The target is DNA-directed RNA polymerase subunit Rpo8 from Sulfolobaceae.

Target sequence: MESKAQEIILSCEINSIERGSLKNLSIIHMSCNDFNISFDIIDSINIFSQKEKVKAFISKNRLSYTNDDFCGHGYIVTELKDSSSNNGNRYITIISLFGLLVKIISNKESFLKIHQLNVMDHIYFCVKKNT

Starting minibinder sequence: QKFDAEKFKKKNKEKILKDIKEDKEDFEKNPKSYVHTEEEQKEAKKYAEEYFDGLLERIAERLQ

The two are predicted to dock like this:
């Protein structure tokens, strides 16, 4: 049976938007299903607000988008397993969209293992407001 | 297992810098290879060097 590329779709709520480490970037923090996801966005073109409900898309295939969407592509850079927490294991995945970072925190199981993804896979990431 | 930023930098430095250089060159030659809105592509092109420089440290920071 041939393997098919899969599109990961997560339902998210934007919890906060904070200043990033670079002067012209913000970091948007979201709760997405069982994951916490944060991503960089350029301040001057940020279209998102706190408490907005959005969908996050992760795919190995190109994603369509509109002006109401934020989309980029890049790599899964690394995943760190953090076992020092009193709440058990925590997994942190970093994606780079050509310098714009996406961070995925999973508290039970590796995000990469759940979705059969690998470090240095090339992927597309979108956040879409029309949900 | 606790994240060690210095060990990460030493282990992955050459690979990440090579990837950053290739991504930066690719972006400068073809900004539309980004799946960004036209406005995001315009701003990203303006800041391409700033976004790719120091990426190693930013990744290490974000992992903490």
């Amino acid at each position: 049976m041939e393997s098919k590329a899969q599109e990961i779709i997560l339902s998210c709520e934007i919890n906060s938007i904070e200043r990033g480490s670079l002067k012209n970037l913000s970091i948007i923090h979201m709760s997405c299903n069982d994951f916490n996801i944060s991503f960089d966005i350029i301040d001057s073109i940020n279209i998102f607000s706190q408490k907005e409900k959005v969908k996050a898309f992760i795919s190995k295939n190109r994603l369509s988008y509109t002006n109401d969407d934020f989309c980029g592509h890049g790599y899964i850079v690394t995943e760190l397993k953090d076992s020092s927490s009193n709440n058990g294991n925590r997994y942190i995945t970093i994606i780079s969209l050509f310098g714009l970072l996406v961070k995925i925190i999973s508290n039970k199981e590796s995000f990469l293992k759940i979705h059969q993804l690998n470090v240095m896979d090339h992927i597309y990431f979108c956040v879409k407001k029309n949900t | 297992q606790k994240f060690d930023a210095e060990k990460f930098k030493k282990k992955n430095k050459e690979k990440i810098l090579k990837d950053i250089k290739e991504d930066k060159e690719d972006f400068e030659k073809n900004p539309k290879s980004y799946v960004h809105t036209e406005e995001e592509q315009k701003e990203a092109k303006k800041y391409a060097e700033e976004y790719f420089d120091g990426l190693l440290e930013r990744i290490a920071e974000r992992l903490q």

All structures here are computer models, and every effect on binding is predicted from them rather than measured.

What does V35I do to the starting binder? The swap is predicted to be neutral, so the start remains the working design. Val35 lies in a loop against target Tyr65, Cys71, Gly72 and Tyr124. The mutant cannot be placed reliably, leaving the fit of the extra carbon unknown.

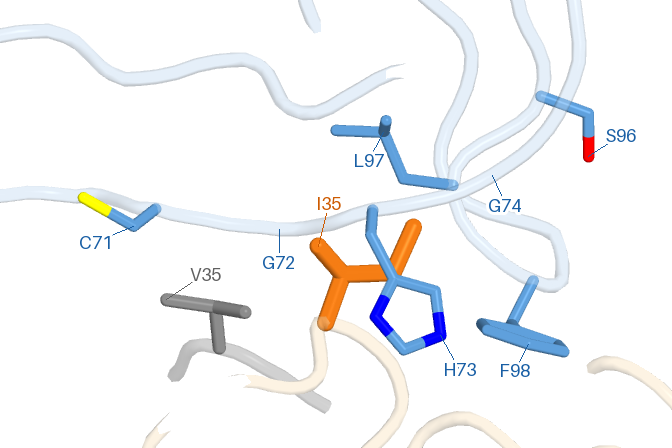
V35I is overlaid on the earlier pose near target Cys71, Gly72 and His73, with the old side chain gray, the new one orange and target residues blue. Only one of the repeated predictions is pictured each time, with dashes for its possible hydrogen bonds; the discussion ignores those that don't recur across predictions.

How does L55N, in the second helix, fare? It is predicted to be deleterious and is dropped. Leu55 rests on target Gly99 and Leu101. The new arrangement is uncertain, but a polar amide is probably a poor substitute on this nonpolar patch.

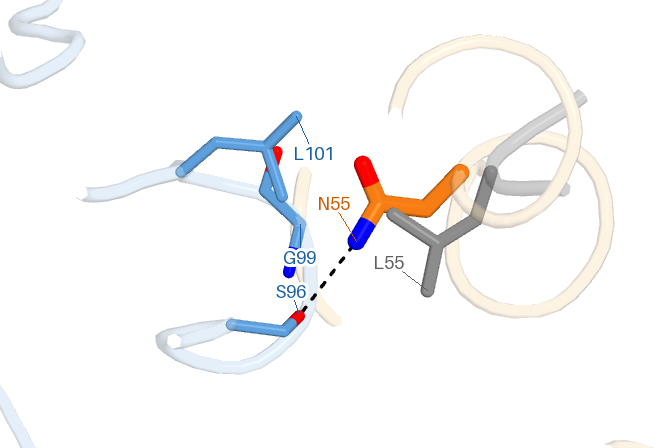
L55N is shown with target Ser96, Gly99 and Leu101.

What follows from removing a charge in the second helix with E40Q? The prediction is neutral, and Glu40 stays. Both side chains touch target Ile45 and Phe70. Glutamine adds a hydrogen bond to the backbone of target Asp69, but to no evident advantage.

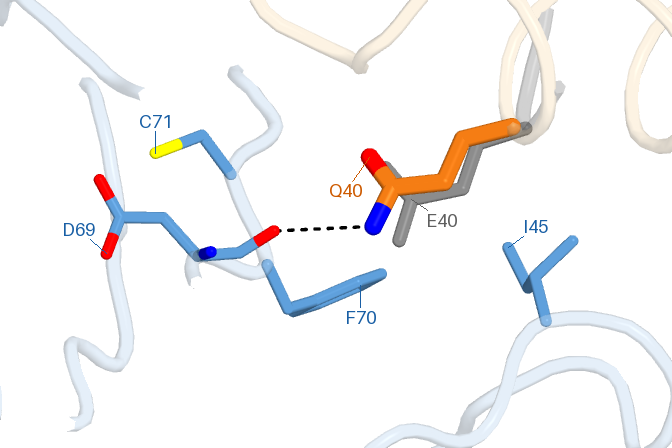
E40Q appears beside target Ile45, Asp69 and Phe70.

What about I59F, farther along that helix? This swap is predicted to be deleterious, so Ile59 is retained. Isoleucine nestles among target Val77, Ile94 and Leu101. No dependable pose emerges for phenylalanine, whose rigid ring may be too bulky here despite being hydrophobic.

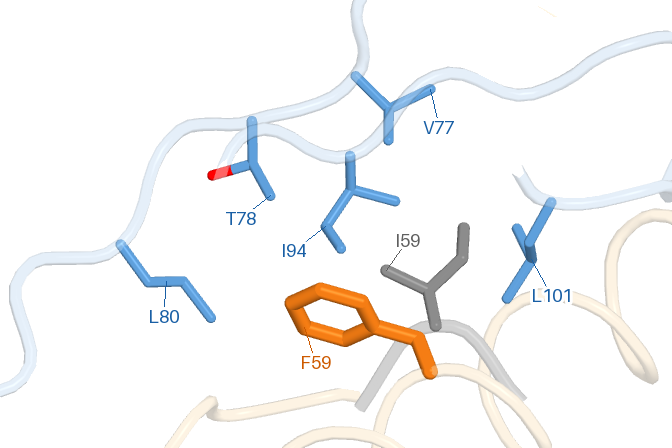
I59F is shown near target Val77, Ile94 and Leu101.

How does D23E/Y34K/Y47F/I59F compare with the working design? The set is predicted to be deleterious and is discarded. Beforehand, Asp23 in the first helix touches target Tyr75 and Phe98, loop residue Tyr34 also meets Phe98, and Tyr47 in the second helix hydrogen-bonds to target Asn24. The mutant's contacts are unresolved. I59F is unfavorable alone and may contribute, but so may the other swaps.

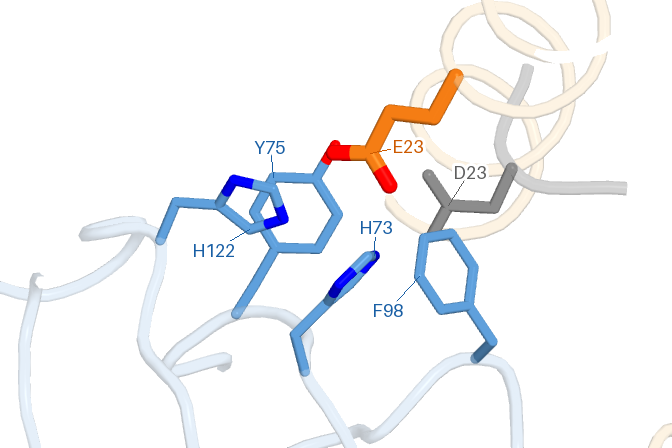
D23E is overlaid on the earlier pose near target Tyr75 and Phe98.

What happens with H36F/T37L/A44F/E50K? This mutant is predicted to be strongly beneficial and becomes the working design. In the second helix, Ala44 only grazes target Ile42, whereas Phe44 lies against Ile42, Phe98 and Leu100. In the loop, Leu37 settles on target Tyr65 and Asn67, which Thr37 hardly reaches. Phe36 keeps histidine's contacts with target Cys71 and Gly72, but loses Phe70 and the hydrogen bond to the Cys71 backbone. Lys50 stays at the fringe, as Glu50 does.

Elsewhere, binder Glu43 gains a hydrogen bond to target Ser44, and binder Lys15 leaves target Met120. Burying more nonpolar surface plausibly explains the gain, although no single swap can take the credit.

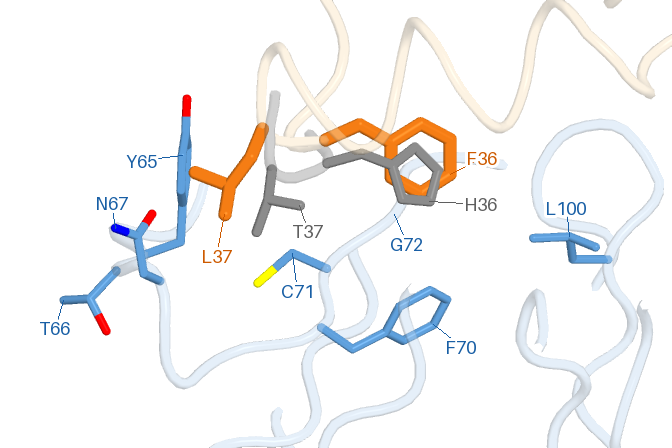
H36F and T37L are shown with target Tyr65, Asn67, Cys71 and Gly72.

Where does Y34K/Y47Q/F52Y lead? The predicted effect is strongly deleterious, and none of the swaps is kept. In the working design, Tyr34 meets target His73 and Phe98, Tyr47 meets target Asn24, and Phe52 meets target Phe98. The mutant has no trustworthy placement, but making all three side chains more polar may undermine this packing.

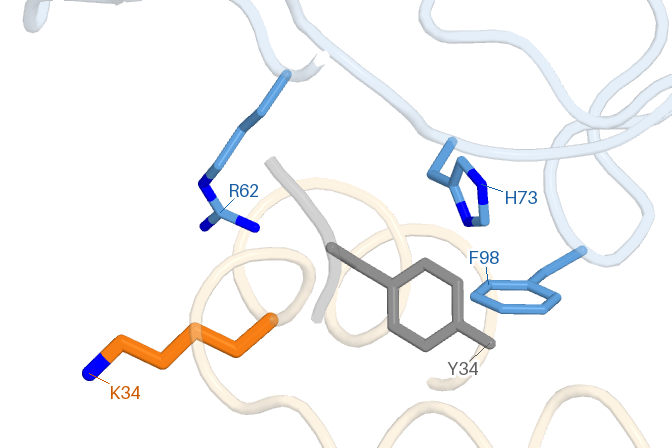
Y34K is overlaid on the earlier pose beside target Arg62, His73 and Phe98.

What is the effect of L37Y/E40Y/E43N, where the loop joins the second helix? It is predicted to be strongly deleterious, so the working design stands. Binder Leu37 contacts target Tyr65 and Asn67, both glutamates touch target Ile45, and Glu43 bonds to target Ser44. Two new rings could crowd the junction, though the model is too uncertain to show this.

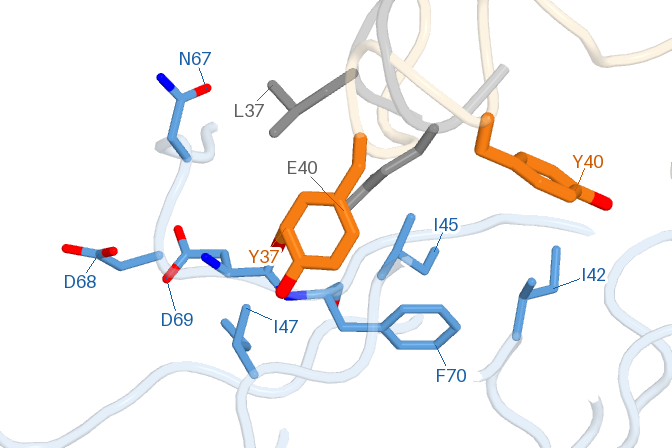
L37Y and E40Y appear near target Ile45, Asn67 and Phe70.

How does the binder respond to D19Q/D26E/E43V? The combination is predicted to be beneficial and is carried forward. Val43 gives up the hydrogen bond to target Ser44 but touches target Ile42 as well as Ile45, neighbors that should suit a nonpolar side chain. In the first helix, Gln19 keeps aspartate's contact with target Tyr75 and loses Met120, while position 26 has no steady partner before or after. The backbone of binder Ser33 also gains a hydrogen bond to target His73. Valine offers a plausible explanation, but its share is not isolated.

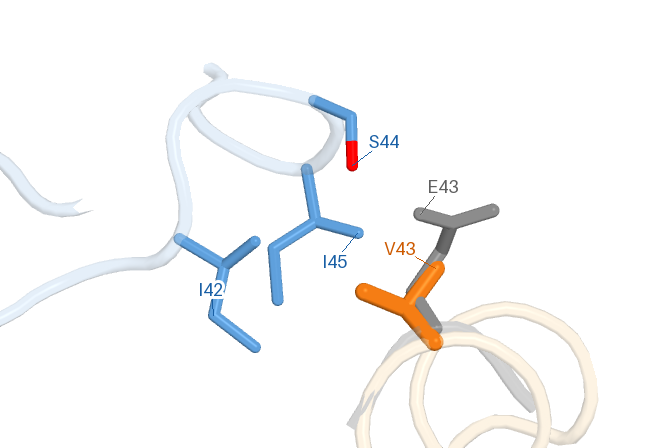
E43V is shown with target Ile42, Ser44 and Ile45.

Does F3M, near the binder's amino terminus, make a difference? It is predicted to be deleterious, and Phe3 stays. Either residue touches target Leu80, so the contacts do not explain the loss.

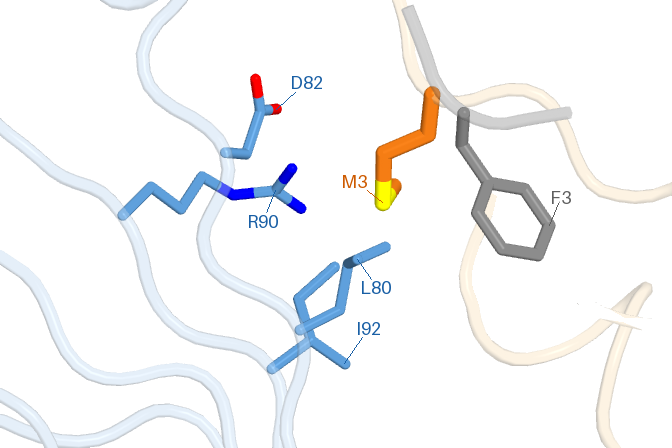
F3M appears beside target Leu80, Asp82 and Ile92.

What comes of K32M/F52I/L63R? A strongly deleterious effect is predicted, and the mutant is set aside. Before the swaps, the backbone of binder Lys32 bonds to target Arg62, binder Phe52 meets target Phe98, and binder Leu63 sits among target Thr78, Leu80, Ile92 and Ile94. The new contacts cannot be assigned with confidence. A charge in that largely nonpolar cluster could be costly, as could losing the ring at position 52.

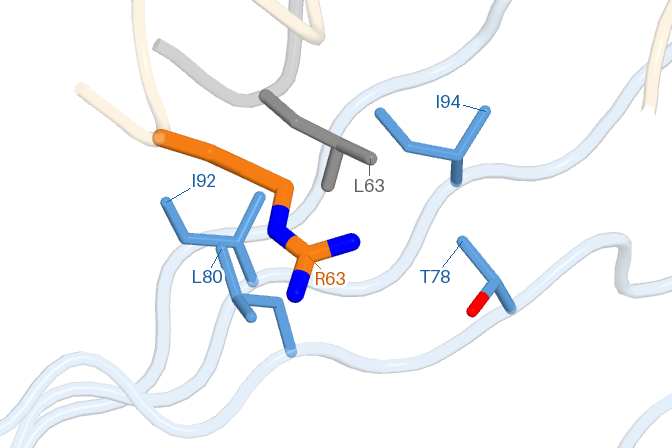
L63R is overlaid on the earlier pose among target Thr78, Leu80, Ile92 and Ile94.

What does the loop swap Y34V do? It is predicted to be beneficial and joins the working design. Valine preserves the backbone-to-backbone hydrogen bond with target His73 and the contact with target Phe98, while giving up tyrosine's packing against His73. Binder Glu26 now reaches Phe98, although the backbones of binder Lys32 and Ser33 lose their bonds to the target. The smaller, branched residue may help its neighbors settle around Phe98.

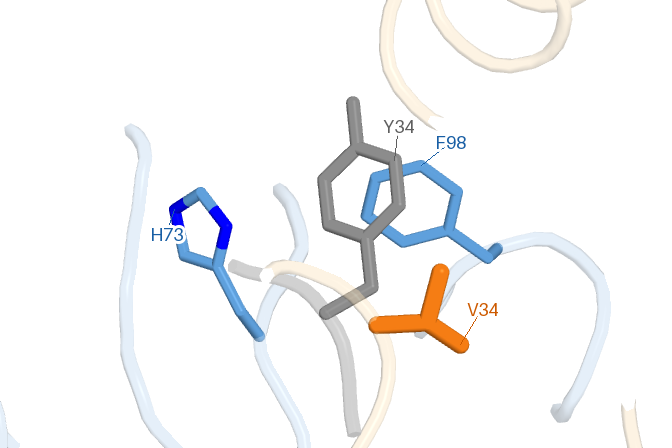
Y34V is shown with target His73 and Phe98.

How does Q19V/F36Y/R58Y turn out? The prediction is strongly deleterious, and the swaps are dropped. Arg58, in the second helix, touches target Leu22, forms a salt bridge with target Asp40 and bonds to the backbone of target Gly99. Tyr58 trades these for a hydrogen bond to Asp40 and packing against Asp40 and Leu101. Binder Tyr36 keeps target Tyr65 and Cys71 but loses target Arg62, Tyr124 and Cys126.

Binder Val19 adds target Met120 to its contact with Tyr75, and other contacts shift both ways. The lost charge pair and reduced loop packing are likely causes, though their effects cannot be separated.

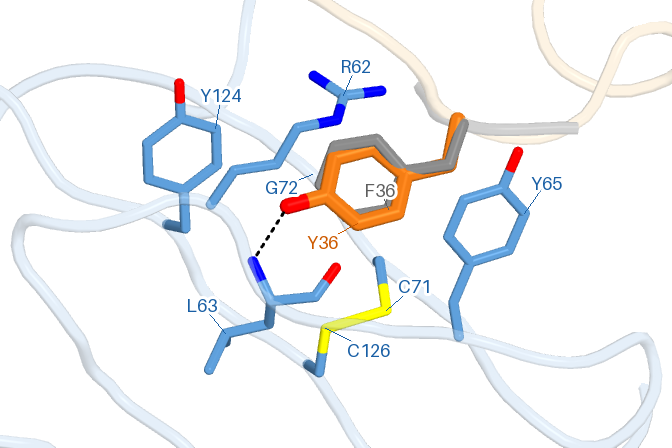
F36Y appears among target Arg62, Tyr65, Cys71, Tyr124 and Cys126.

What about Q41A in the second helix? It is predicted to be deleterious, so Gln41 remains. Neither residue touches the target steadily, and the binder's loop even gains contacts with target Gly72 and His73. The interface offers no clear explanation.

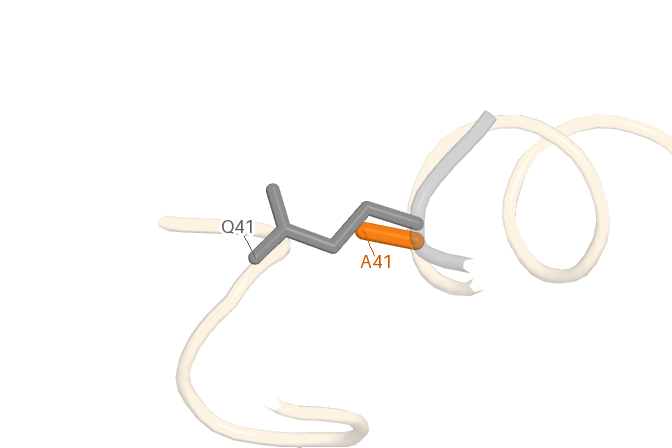
Q41A is shown with no target residue close enough to draw.

What results from Y51I in the same helix? The swap is predicted to be beneficial and is adopted. Tyr51 touches target Leu22, Leu25, Ile42, Gly99 and Leu100 and hydrogen-bonds to Asn24, whereas Ile51 keeps only Leu25 and Gly99. Binder Ser33 regains its bond to target His73 and binder Arg62 reaches target Ile27, while binder Ile16 leaves target Val77. A compact side chain may let the binder seat better overall, since the local contacts alone do not account for the gain.

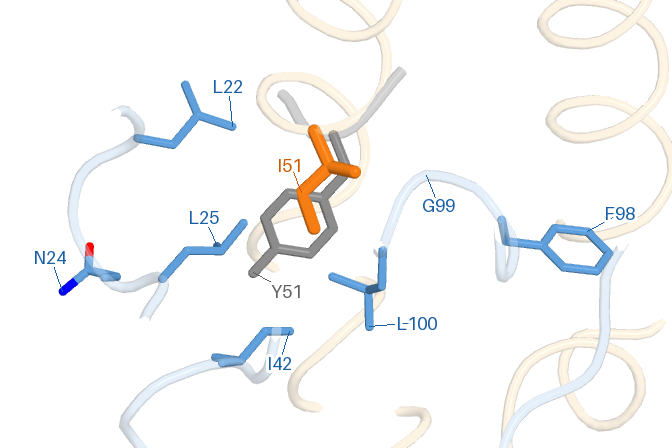
Y51I is shown near target Asn24, Leu25, Ile42 and Gly99.

How does D23E behave alone? It is predicted to be deleterious, and Asp23 is kept. Aspartate touches target Phe98, and glutamate adds target Tyr75 along with hydrogen bonds to target Ser96 and the Phe98 backbone. Binder Ile16 and Phe36 gain some packing, but Phe36 loses its backbone bond to target Tyr65. That loss, or the cost of stripping water from a carboxylate, may outweigh the additions.

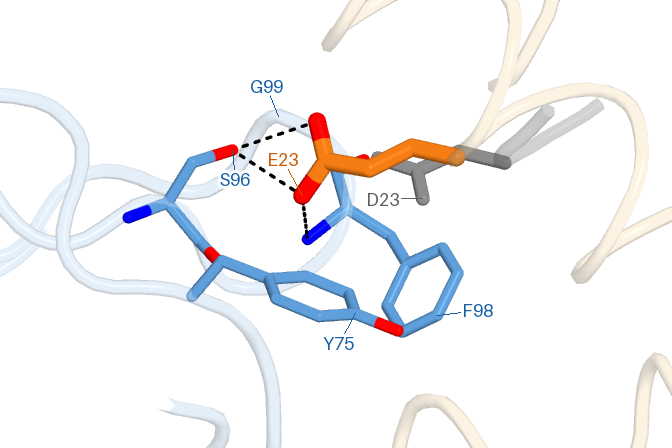
D23E appears beside target Tyr75, Ser96 and Phe98.

What does K15D/E26L/F27M/K32N do in the first helix and loop? Together the swaps are predicted to be neutral, leaving the working design unchanged. Asp15 loses lysine's contact with target Met120, while Leu26 and Met27 touch target Phe98 like their predecessors. Position 32 only brushes target Arg62 either way, and binder Ser33 loses its bond to target His73. These changes may be minor or may offset one another.

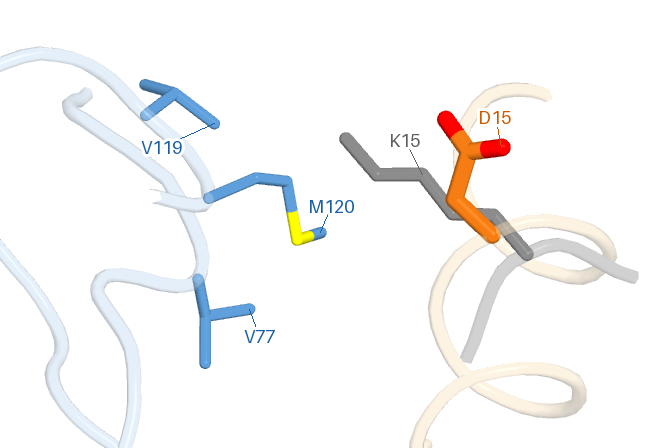
K15D is shown with target Val77, Val119 and Met120.

The best design overall carries D19Q/D26E/Y34V/H36F/T37L/E43V/A44F/E50K/Y51I. It is predicted to bind far better than the start, and its interface is modelled with confidence.

Final sequence: QKFDAEKFKKKNKEKILKQIKEDKEEFEKNPKSVVFLEEEQKVFKKYAEKIFDGLLERIAERLQ

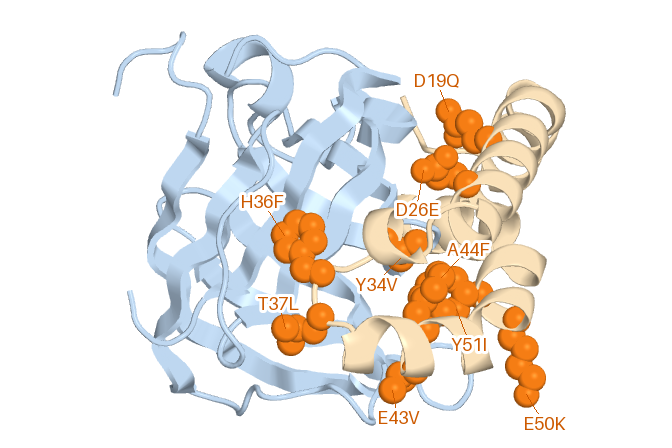
The final complex is shown with the target pale blue, the binder pale orange and the side chains that differ from the start as orange spheres.

Against Rpo8, the predictions favor broad nonpolar packing with side chains of suitable size. Target Phe98 is central, surrounded by binder Asp23, Glu26, Phe27, Val34, Phe44 and Phe52. The favored combinations put an aromatic ring at binder position 44, valine at 43 against target Ile42 and Ile45, and hydrophobic residues at 36 and 37 against target Tyr65. Compact, branched residues are preferred to tyrosine at 34 and 51. Binder Leu55, Ile59 and Leu63 supply aliphatic cover for the patch containing target Leu80, Ile92, Ile94 and Leu101. Polar anchors complete the modelled interface: binder Arg58 and Arg62 pair with target Asp40, and the loop backbone bonds to target Tyr65 and His73.

In the binder, the predictions disfavor asparagine at 55, phenylalanine at 59, glutamate at 23, methionine at 3 and alanine at 41. Replacing Phe52 or Arg58, or putting a charge at 34 or 63, also looks risky, though that evidence comes only from combined swaps. Added contacts or hydrogen bonds do not by themselves ensure better predicted binding.